# Changing a minibinder against nuclear transport factor 2

The target is nuclear transport factor 2 from Tunicata.

Target sequence: MNPQCELIATNFAQVYYSAFQGDRSKLKDLYCEASQMTFEGKSYQGTADIMKKLQELPFKKVMHSITSFDCQPILGVDGGEAVTLVIMGQLKTDDDPPHSFVQNFLLRKAGDAYVIGNEMFRMVLHHS

Starting binder sequence: GPSEAERERDRRRVEALDRRIDELIAAMPPENADLKRQFKIRLKLAGNTQADPADAVEVREQILDDLLAQ

Computed backbone of the complex, before any changes:
Amino acid sequence: MNPQCELIATNFAQVYYSAFQGDRSKLKDLYCEASQMTFEGKSYQGTADIMKKLQELPFKKVMHSITSFDCQPILGVDGGEAVTLVIMGQLKTDDDPPHSFVQNFLLRKAGDAYVIGNEMFRMVLHHS
Amino acid sequence: GPSEAERERDRRRVEALDRRIDELIAAMPPENADLKRQFKIRLKLAGNTQADPADAVEVREQILDDLLAQ
């Protein structure tokens, strides 16, 4: 495990989930026009499109409980490094029961900071 | 909403849970190094919920339960 990669990914996740649970408008600073998000199978591209989706989510309060966190450096991105991370956990919206989720980010360096290049989010469904 | 007294009680509970979780993580055997790292990360990520102390308690109780199941 690259220790620099783990520090980058964990610091990013702290910022992301803090903003998501608090003031979601702050998430706009983590995206750019090239960012792509797949949310429950639907595609969104660019900061404006992504932020509209995230701010329209139909809950007032959300809490994330992270249960698994993995990250890797990605080499061969034209002299720049990227970081991929996979997060699994549970989220609880308003007074609803907790539901499992999986979320993946690909982070790319932009100047002195990292931005989201790609993101996928899905609730984990179990059929009985 | 929760009272000032309830929020203060929850903050004290968070401090107690953090100490207990740190102790359990530190006591994990060396052969469980990857799992130990995961719990450290989980506790680090739990810290960003301090704006609502009741939520901060709930996340930490989940971490503690998982540690005790080890």
């Amino acid at each position: 495990m690259n220790p620099q990669c783990e520090l980058i990914a964990t610091n990013f996740a702290q910022v992301y989930y803090s903003a998501f649970q608090g003031d979601r408008s702050k998430l706009k600073d983590l995206y750019c026009e090239a960012s792509q998000m797949t949310f429950e199978g639907k595609s969104y591209q660019g900061t404006a499109d992504i932020m509209k989706k995230l701010q329209e989510l139909p809950f007032k309060k959300v809490m994330h409980s992270i249960t698994s966190f993995d990250c890797q450096p990605i080499l061969g991105v034209d002299g720049g490094e990227a970081v991929t991370l996979v997060i699994m956990g549970q989220l609880k919206t308003d007074d609803d029961p907790p539901h499992s989720f999986v979320q993946n980010f690909l982070l790319r360096k932009a100047g002195d900071a990292y931005v989201i290049g790609n993101e996928m989010f899905r609730m984990v469904l179990h059929h009985s | 909403g929760p009272s000032e007294a309830e929020r203060e009680r929850d903050r004290r509970r968070v401090e107690a849970l953090d100490r207990r979780i740190d102790e359990l993580i530190a006591a994990m055997p060396p052969e469980n190094a990857d799992l130990k790292r995961q719990f450290k990360i989980r506790l680090k990520l739990a810290g960003n919920t301090q704006a609502d102390p009741a939520d901060a308690v709930e996340v930490r109780e989940q971490i503690l339960d998982d540690l005790l199941a080890q």

All structures and binding outcomes here are computational predictions, and none has been measured.

## E58M

In the starting design, our first reference, the binder's Glu58 in helix 3 rests against the target's Met63 and forms a salt bridge with its Lys92. Honestly, the E58M candidate looks like a wash for predicted binding.

Methionine keeps the Met63 contact but cannot pair with lysine, and the binder's Gln38 stops leaning on the target's Phe69. The salt bridge may be worth little, or a nonpolar neighbor for Met63 may offset its loss. The reference stays.

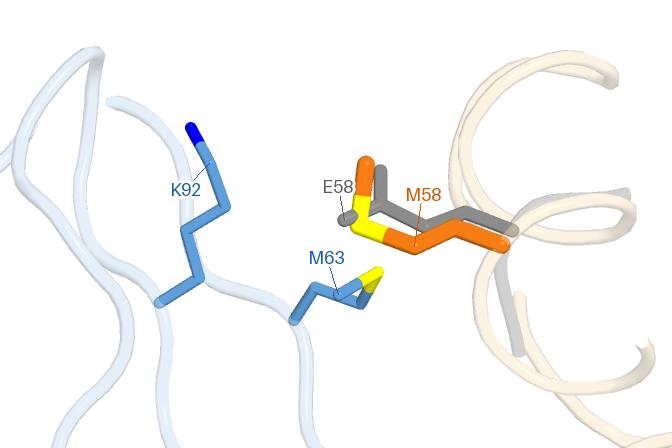
E58M beside the target's Met63 and Lys92, with the old side chain gray, the new one orange and target residues blue. Here and below, any dashes link polar atoms that lie close in one sampled model; the text follows the consensus of the predictions, so the two can differ.

## R42Y

The binder's Arg42, in helix 2, hydrogen-bonds to the backbone of the target's Ile66 and lies against Ile66 and Thr67. For predicted binding, R42Y is severely detrimental.

The candidate cannot be placed reliably on the target, so there are no new contacts to read. Arginine's long, flexible chain can bring a hydrogen-bond donor to a strand's backbone, and a rigid ring probably cannot copy that geometry. We keep Arg42.

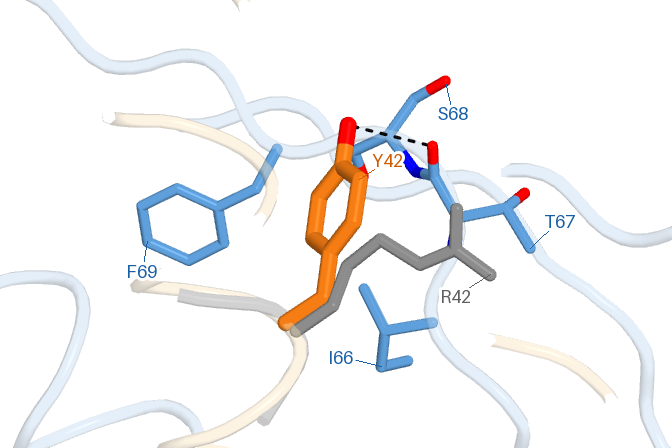
R42Y with the target's Ile66, Thr67, Ser68 and Phe69.

## R13K

Arg13, in the binder's helix 1, makes no consistent contact with the target. With R13K, the binder is predicted to hold on about as firmly.

Lysine also stays clear of the target and preserves the positive charge, so the interface presumably sees no difference. The change is not carried forward.

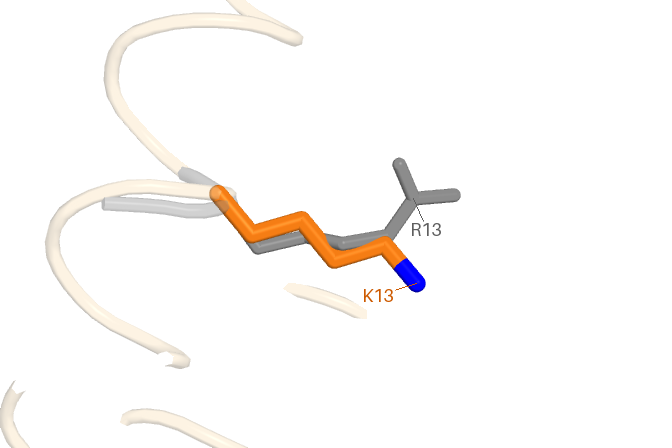
R13K, with no target residue near enough to draw.

## N48M

The binder's Asn48, in the loop after helix 2, only grazes the target's Gln14 and Ser18. Predicted binding after N48M is weaker.

Methionine grazes the same residues and adds nothing. Meanwhile, the binder's Ile41 loses touch with the target's Thr10, and its Lys44 loses hydrogen bonds to Thr10 and Gln14. The longer side chain may nudge helix 2 out of position, so Asn48 stays.

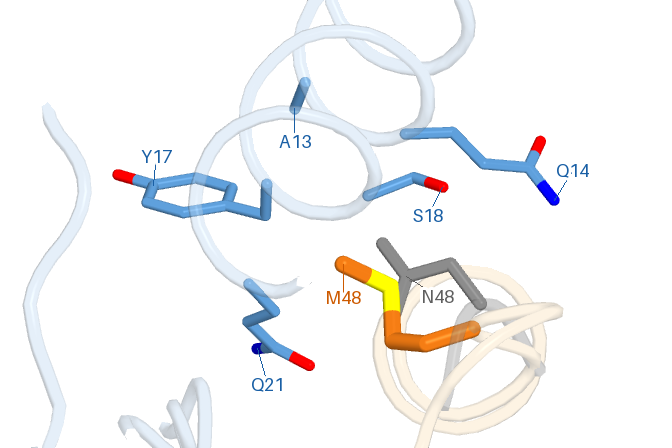
N48M with the target's Ala13, Gln14, Tyr17, Ser18 and Gln21.

## D55E

Asp55, in the binder's helix 3, forms a salt bridge with the target's Lys61 and sits against its Met63. Built from the reference, the D55E candidate is predicted to be the weaker binder.

Glutamate still touches Met63, but the salt bridge is gone, as are the contacts of the binder's Ile41 with the target's Thr10 and the hydrogen bond from binder Lys44 to that threonine. The charge is identical, so the extra methylene probably puts the carboxylate in the wrong place. We keep Asp55.

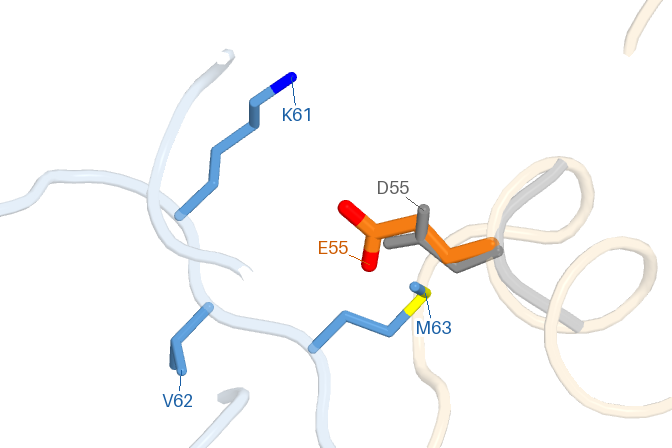
D55E with the target's Lys61, Val62 and Met63.

## R42F

This candidate returns to the binder's Arg42, which lies along the target's Ile66 and Thr67 and bonds to the Ile66 backbone. R42F looks like a step backward in predicted binding.

Phenylalanine covers Ile66, Thr67 and now Ser68, but its ring cannot donate the hydrogen bond. The binder's Lys44 also loses its bonds to the target's Thr10 and Gln14, and its Gln38 loses packing against Phe69. Together with tyrosine, this suggests that aromatic bulk cannot replace arginine's polar reach. The reference stands.

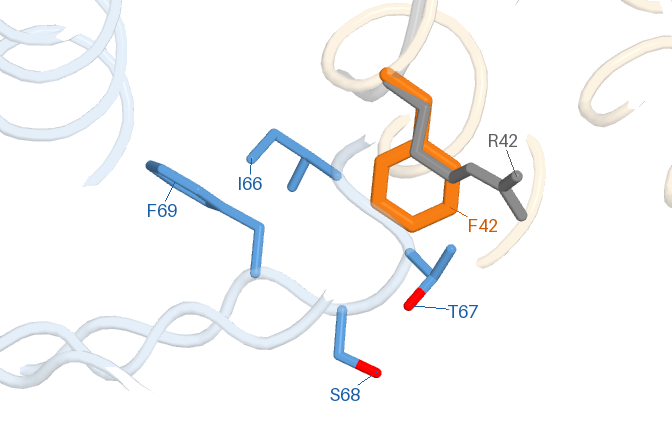
R42F with the target's Ile66, Thr67, Ser68 and Phe69.

## D55K

This change reverses the charge of the binder's Asp55, which pairs with the target's Lys61 and touches its Met63. For binding to the target, D55K is predicted to be detrimental.

Lysine keeps the Met63 contact and finds a hydrogen bond to the backbone of the target's Val62. However, it cannot pair with Lys61, and the binder's Asp52 loses its own salt bridge to that residue. As with glutamate, losing the pairing with Lys61 is the likely cost, perhaps compounded here by repulsion. Asp55 stays.

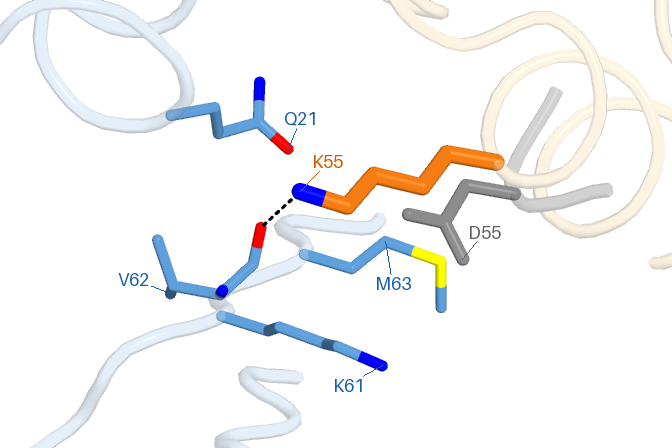
D55K with the target's Gln21, Lys61, Val62 and Met63.

## I41V

The binder's Ile41, in helix 2, nestles against the target's Glu6, Thr10 and Phe69. With I41V, the binder is expected to hold the target less firmly.

Valine, one carbon smaller, reaches only Phe69, and the binder's Lys44 loses its hydrogen bond to Thr10. Isoleucine's full length seems necessary to span the target's helix and strand, so we keep it.

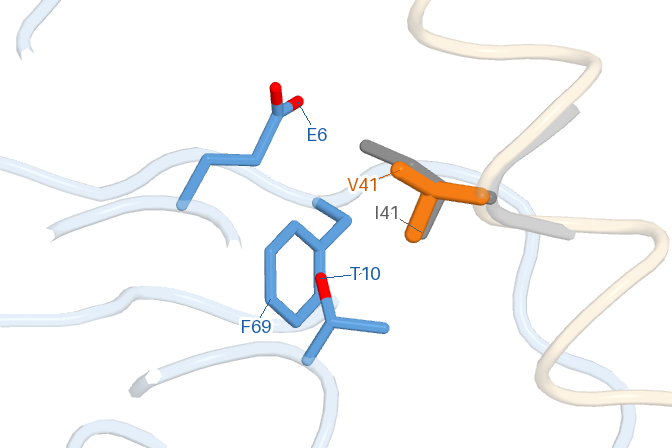
I41V with the target's Glu6, Thr10 and Phe69.

## I41T

Here threonine replaces the binder's Ile41, again the neighbor of the target's Glu6, Thr10 and Phe69. Predicted binding after I41T is far weaker.

No dependable bound arrangement emerges. Threonine is about valine's size but has a hydroxyl in place of a methyl group, so it probably adds the cost of burying a polar group to the cost of poor filling. The reference is unchanged.

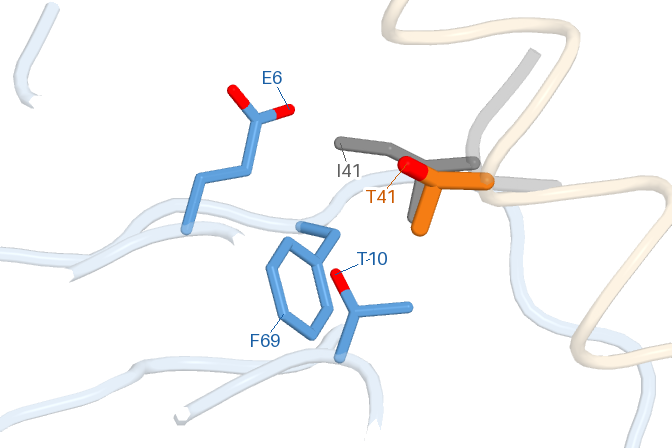
I41T with the target's Glu6, Thr10 and Phe69.

## A51P

Ala51, in the binder's loop between helices 2 and 3, has no lasting contact with the target. Set against the reference, the A51P candidate is predicted to be the stronger binder.

Proline settles against the target's Gln21. The backbone of the binder's Thr49 gains a hydrogen bond to Gln21, and its Asp52 now lies against the target's Lys61, although its Gln38 loses packing against Phe69. Proline restricts backbone rotation and may hold the loop in a shape that suits this surface. This candidate becomes the reference.

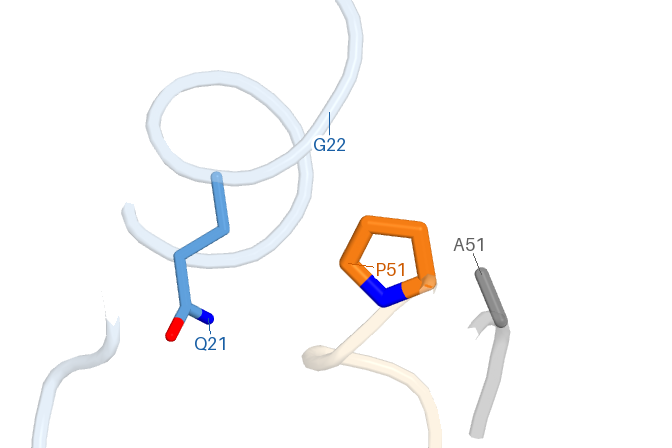
A51P with the target's Gln21 and Gly22.

## Q62L

The binder's Gln62, in helix 3, hydrogen-bonds to the target's Ser65. In the predictions, Q62L looks like a draw with the new reference.

Leucine cannot make that bond and only brushes Ser65. The bond may contribute little, as is common when water can satisfy both partners. We keep Gln62.

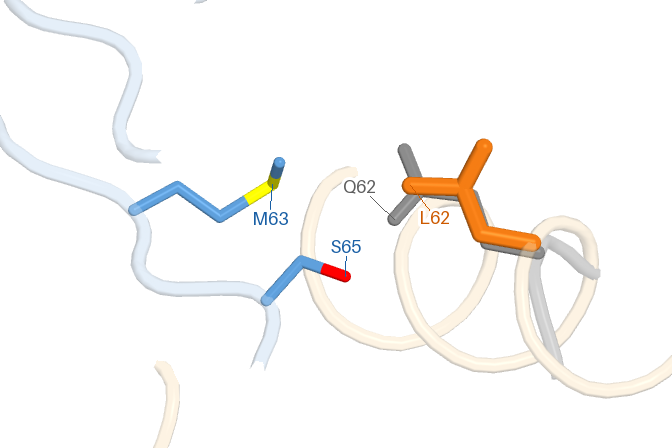
Q62L with the target's Met63 and Ser65.

## Q50F

Gln50, in the same binder loop as Pro51, only skims the target's Gln21, Met63 and His64. For predicted binding, Q50F is beneficial.

The phenyl ring lies against Gln21 and Met63, and the backbone of the binder's Thr49 gains a hydrogen bond to the target's Ser18. Methionine and the carbon stem of glutamine are good partners for an aromatic ring, which probably fills space that was loosely occupied. The reference now carries Q50F/A51P.

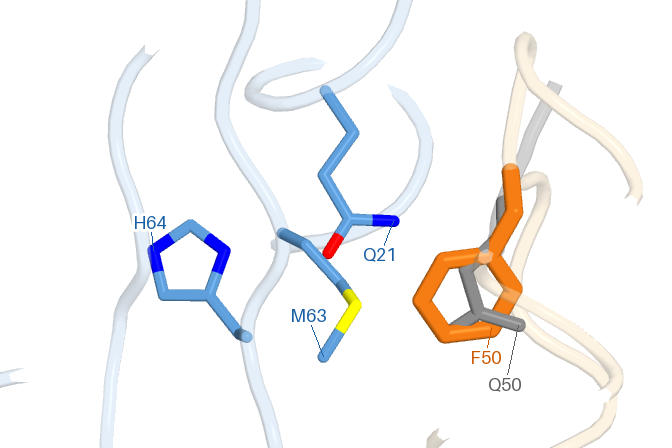
Q50F with the target's Gln21, Met63 and His64.

## K44N

The binder's Lys44, in helix 2, hydrogen-bonds to the target's Thr10 and Asn11, lies along Thr10 and Gln14, and bonds to Gln14 through its own backbone. With K44N, the binder's predicted grip is looser.

Asparagine retains only a faint touch on Gln14. It is polar too, but apparently too short to lie along the target's helix and reach the same partners. Lys44 stays.

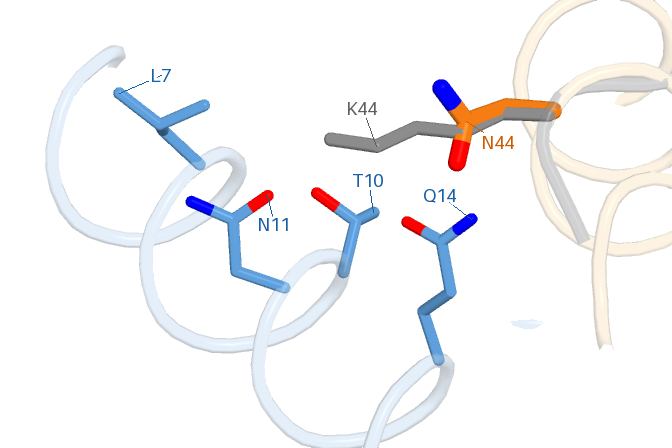
K44N with the target's Leu7, Thr10, Asn11 and Gln14.

## E4D

Glu4, in the binder's helix 1, does not engage the target in any regular way. Predicted binding after E4D is about the same.

Aspartate makes no consistent contact either. Shortening an acidic side chain probably matters little away from the interface, and the reference stays.

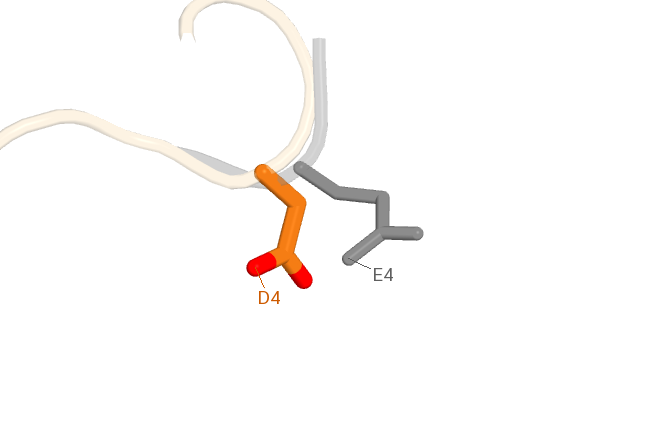
E4D, with no target residue near enough to draw.

## F50H

The binder's Phe50 rests against the target's Gln21 and Met63. Made from the reference, the F50H candidate is computed to be the weaker binder.

Histidine trades that packing for hydrogen bonds to the target's Gln21 and the backbone of its His64. The binder's Thr49 gains contact with the target's Gln14 but loses its backbone bond to Ser18. Since both glutamine and histidine trail phenylalanine, nonpolar surface seems to count for more here than hydrogen bonding. We keep Phe50.

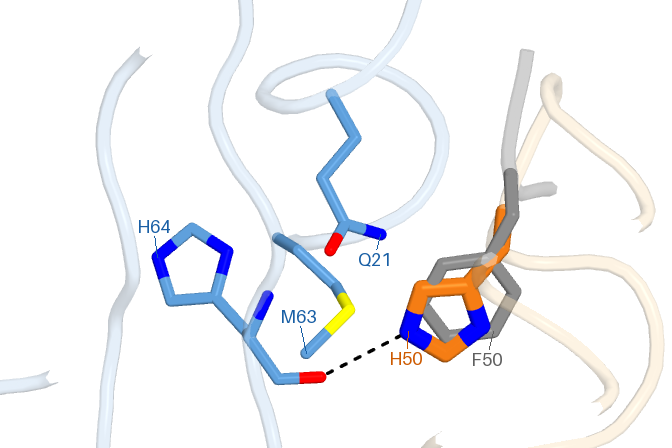
F50H with the target's Gln21, Met63 and His64.

## D55E on the Q50F/A51P reference

With the loop altered, the binder's Asp55 still pairs with the target's Lys61 and touches its Met63. This time, D55E looks like a large step backward in predicted binding.

Glutamate again keeps only Met63. The binder's Asp52 now also loses its salt bridge and packing with Lys61, and its Thr49 no longer rests on the target's Ser18. A stiffer loop might be less able to accommodate the longer acid, though the contacts cannot establish that. Asp55 stays.

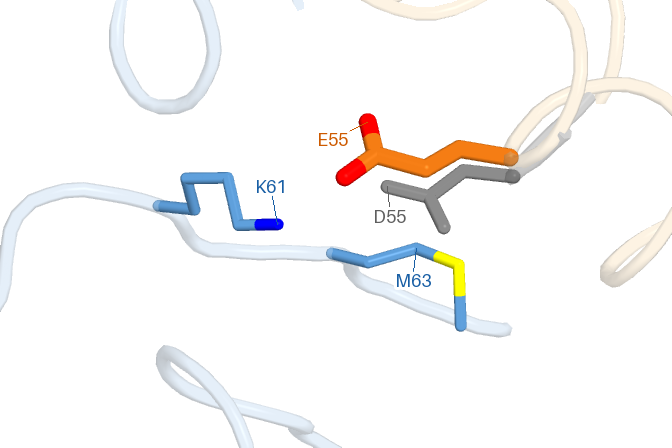
D55E with the target's Lys61 and Met63.

## R37Y

In the current reference, Arg37 in the binder's helix 2 lies against the target's Glu6 and forms a salt bridge with it. For binding to the target, R37Y is expected to be detrimental.

Tyrosine still touches Glu6 but has no positive charge to offer, the likely reason for the decline. The binder's Asp52 also loses packing against the target's Lys61, a distant effect with no clear explanation. We keep Arg37.

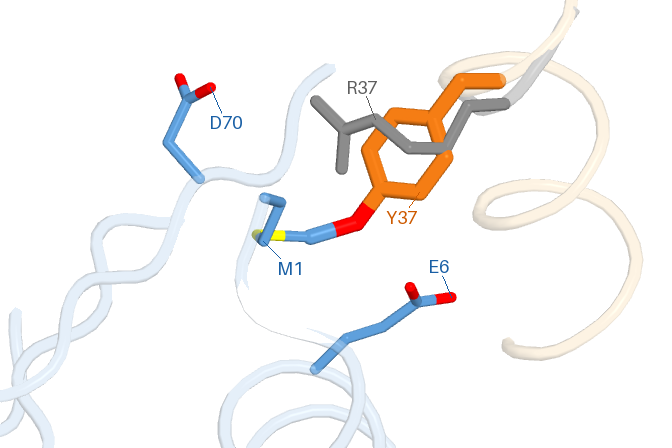
R37Y with the target's Met1, Glu6 and Asp70.

## The resulting design

The best design overall is Q50F/A51P. It is predicted to bind far better than the starting design, and its interface is modelled with confidence.

Final binder sequence: GPSEAERERDRRRVEALDRRIDELIAAMPPENADLKRQFKIRLKLAGNTFPDPADAVEVREQILDDLLAQ

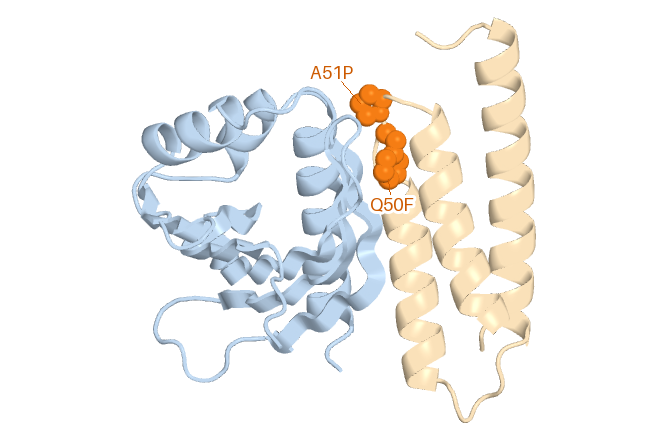
The whole final complex, with the target pale blue, the binder pale orange and the side chains that differ from the start as orange spheres.

## What this target wants from a binder

Along the binder's helix 2, the predictions favor a full-sized hydrophobic residue flanked by long, basic ones. Ile41 spans the target's Glu6, Thr10 and Phe69, while Arg37 pairs with Glu6, Arg42 reaches the Ile66 backbone and Lys44 follows Thr10, Asn11 and Gln14. The binder's Leu45 and Gln38 also contact the target, but neither was varied.

In the binder's loop, the predictions favor a nonpolar ring at position 50 against the target's Gln21 and Met63, and proline at 51 beside Gln21. Just beyond, they favor the short acid Asp55, which shares the target's Lys61 with the binder's Asp52. The changes tried at binder positions 4, 13, 58 and 62 make little predicted difference.

The predictions argue against smaller or polar residues at binder position 41, aromatics at 37 or 42, a short side chain at 44, methionine at 48, polar residues at 50, and a longer acid or a positive charge at 55.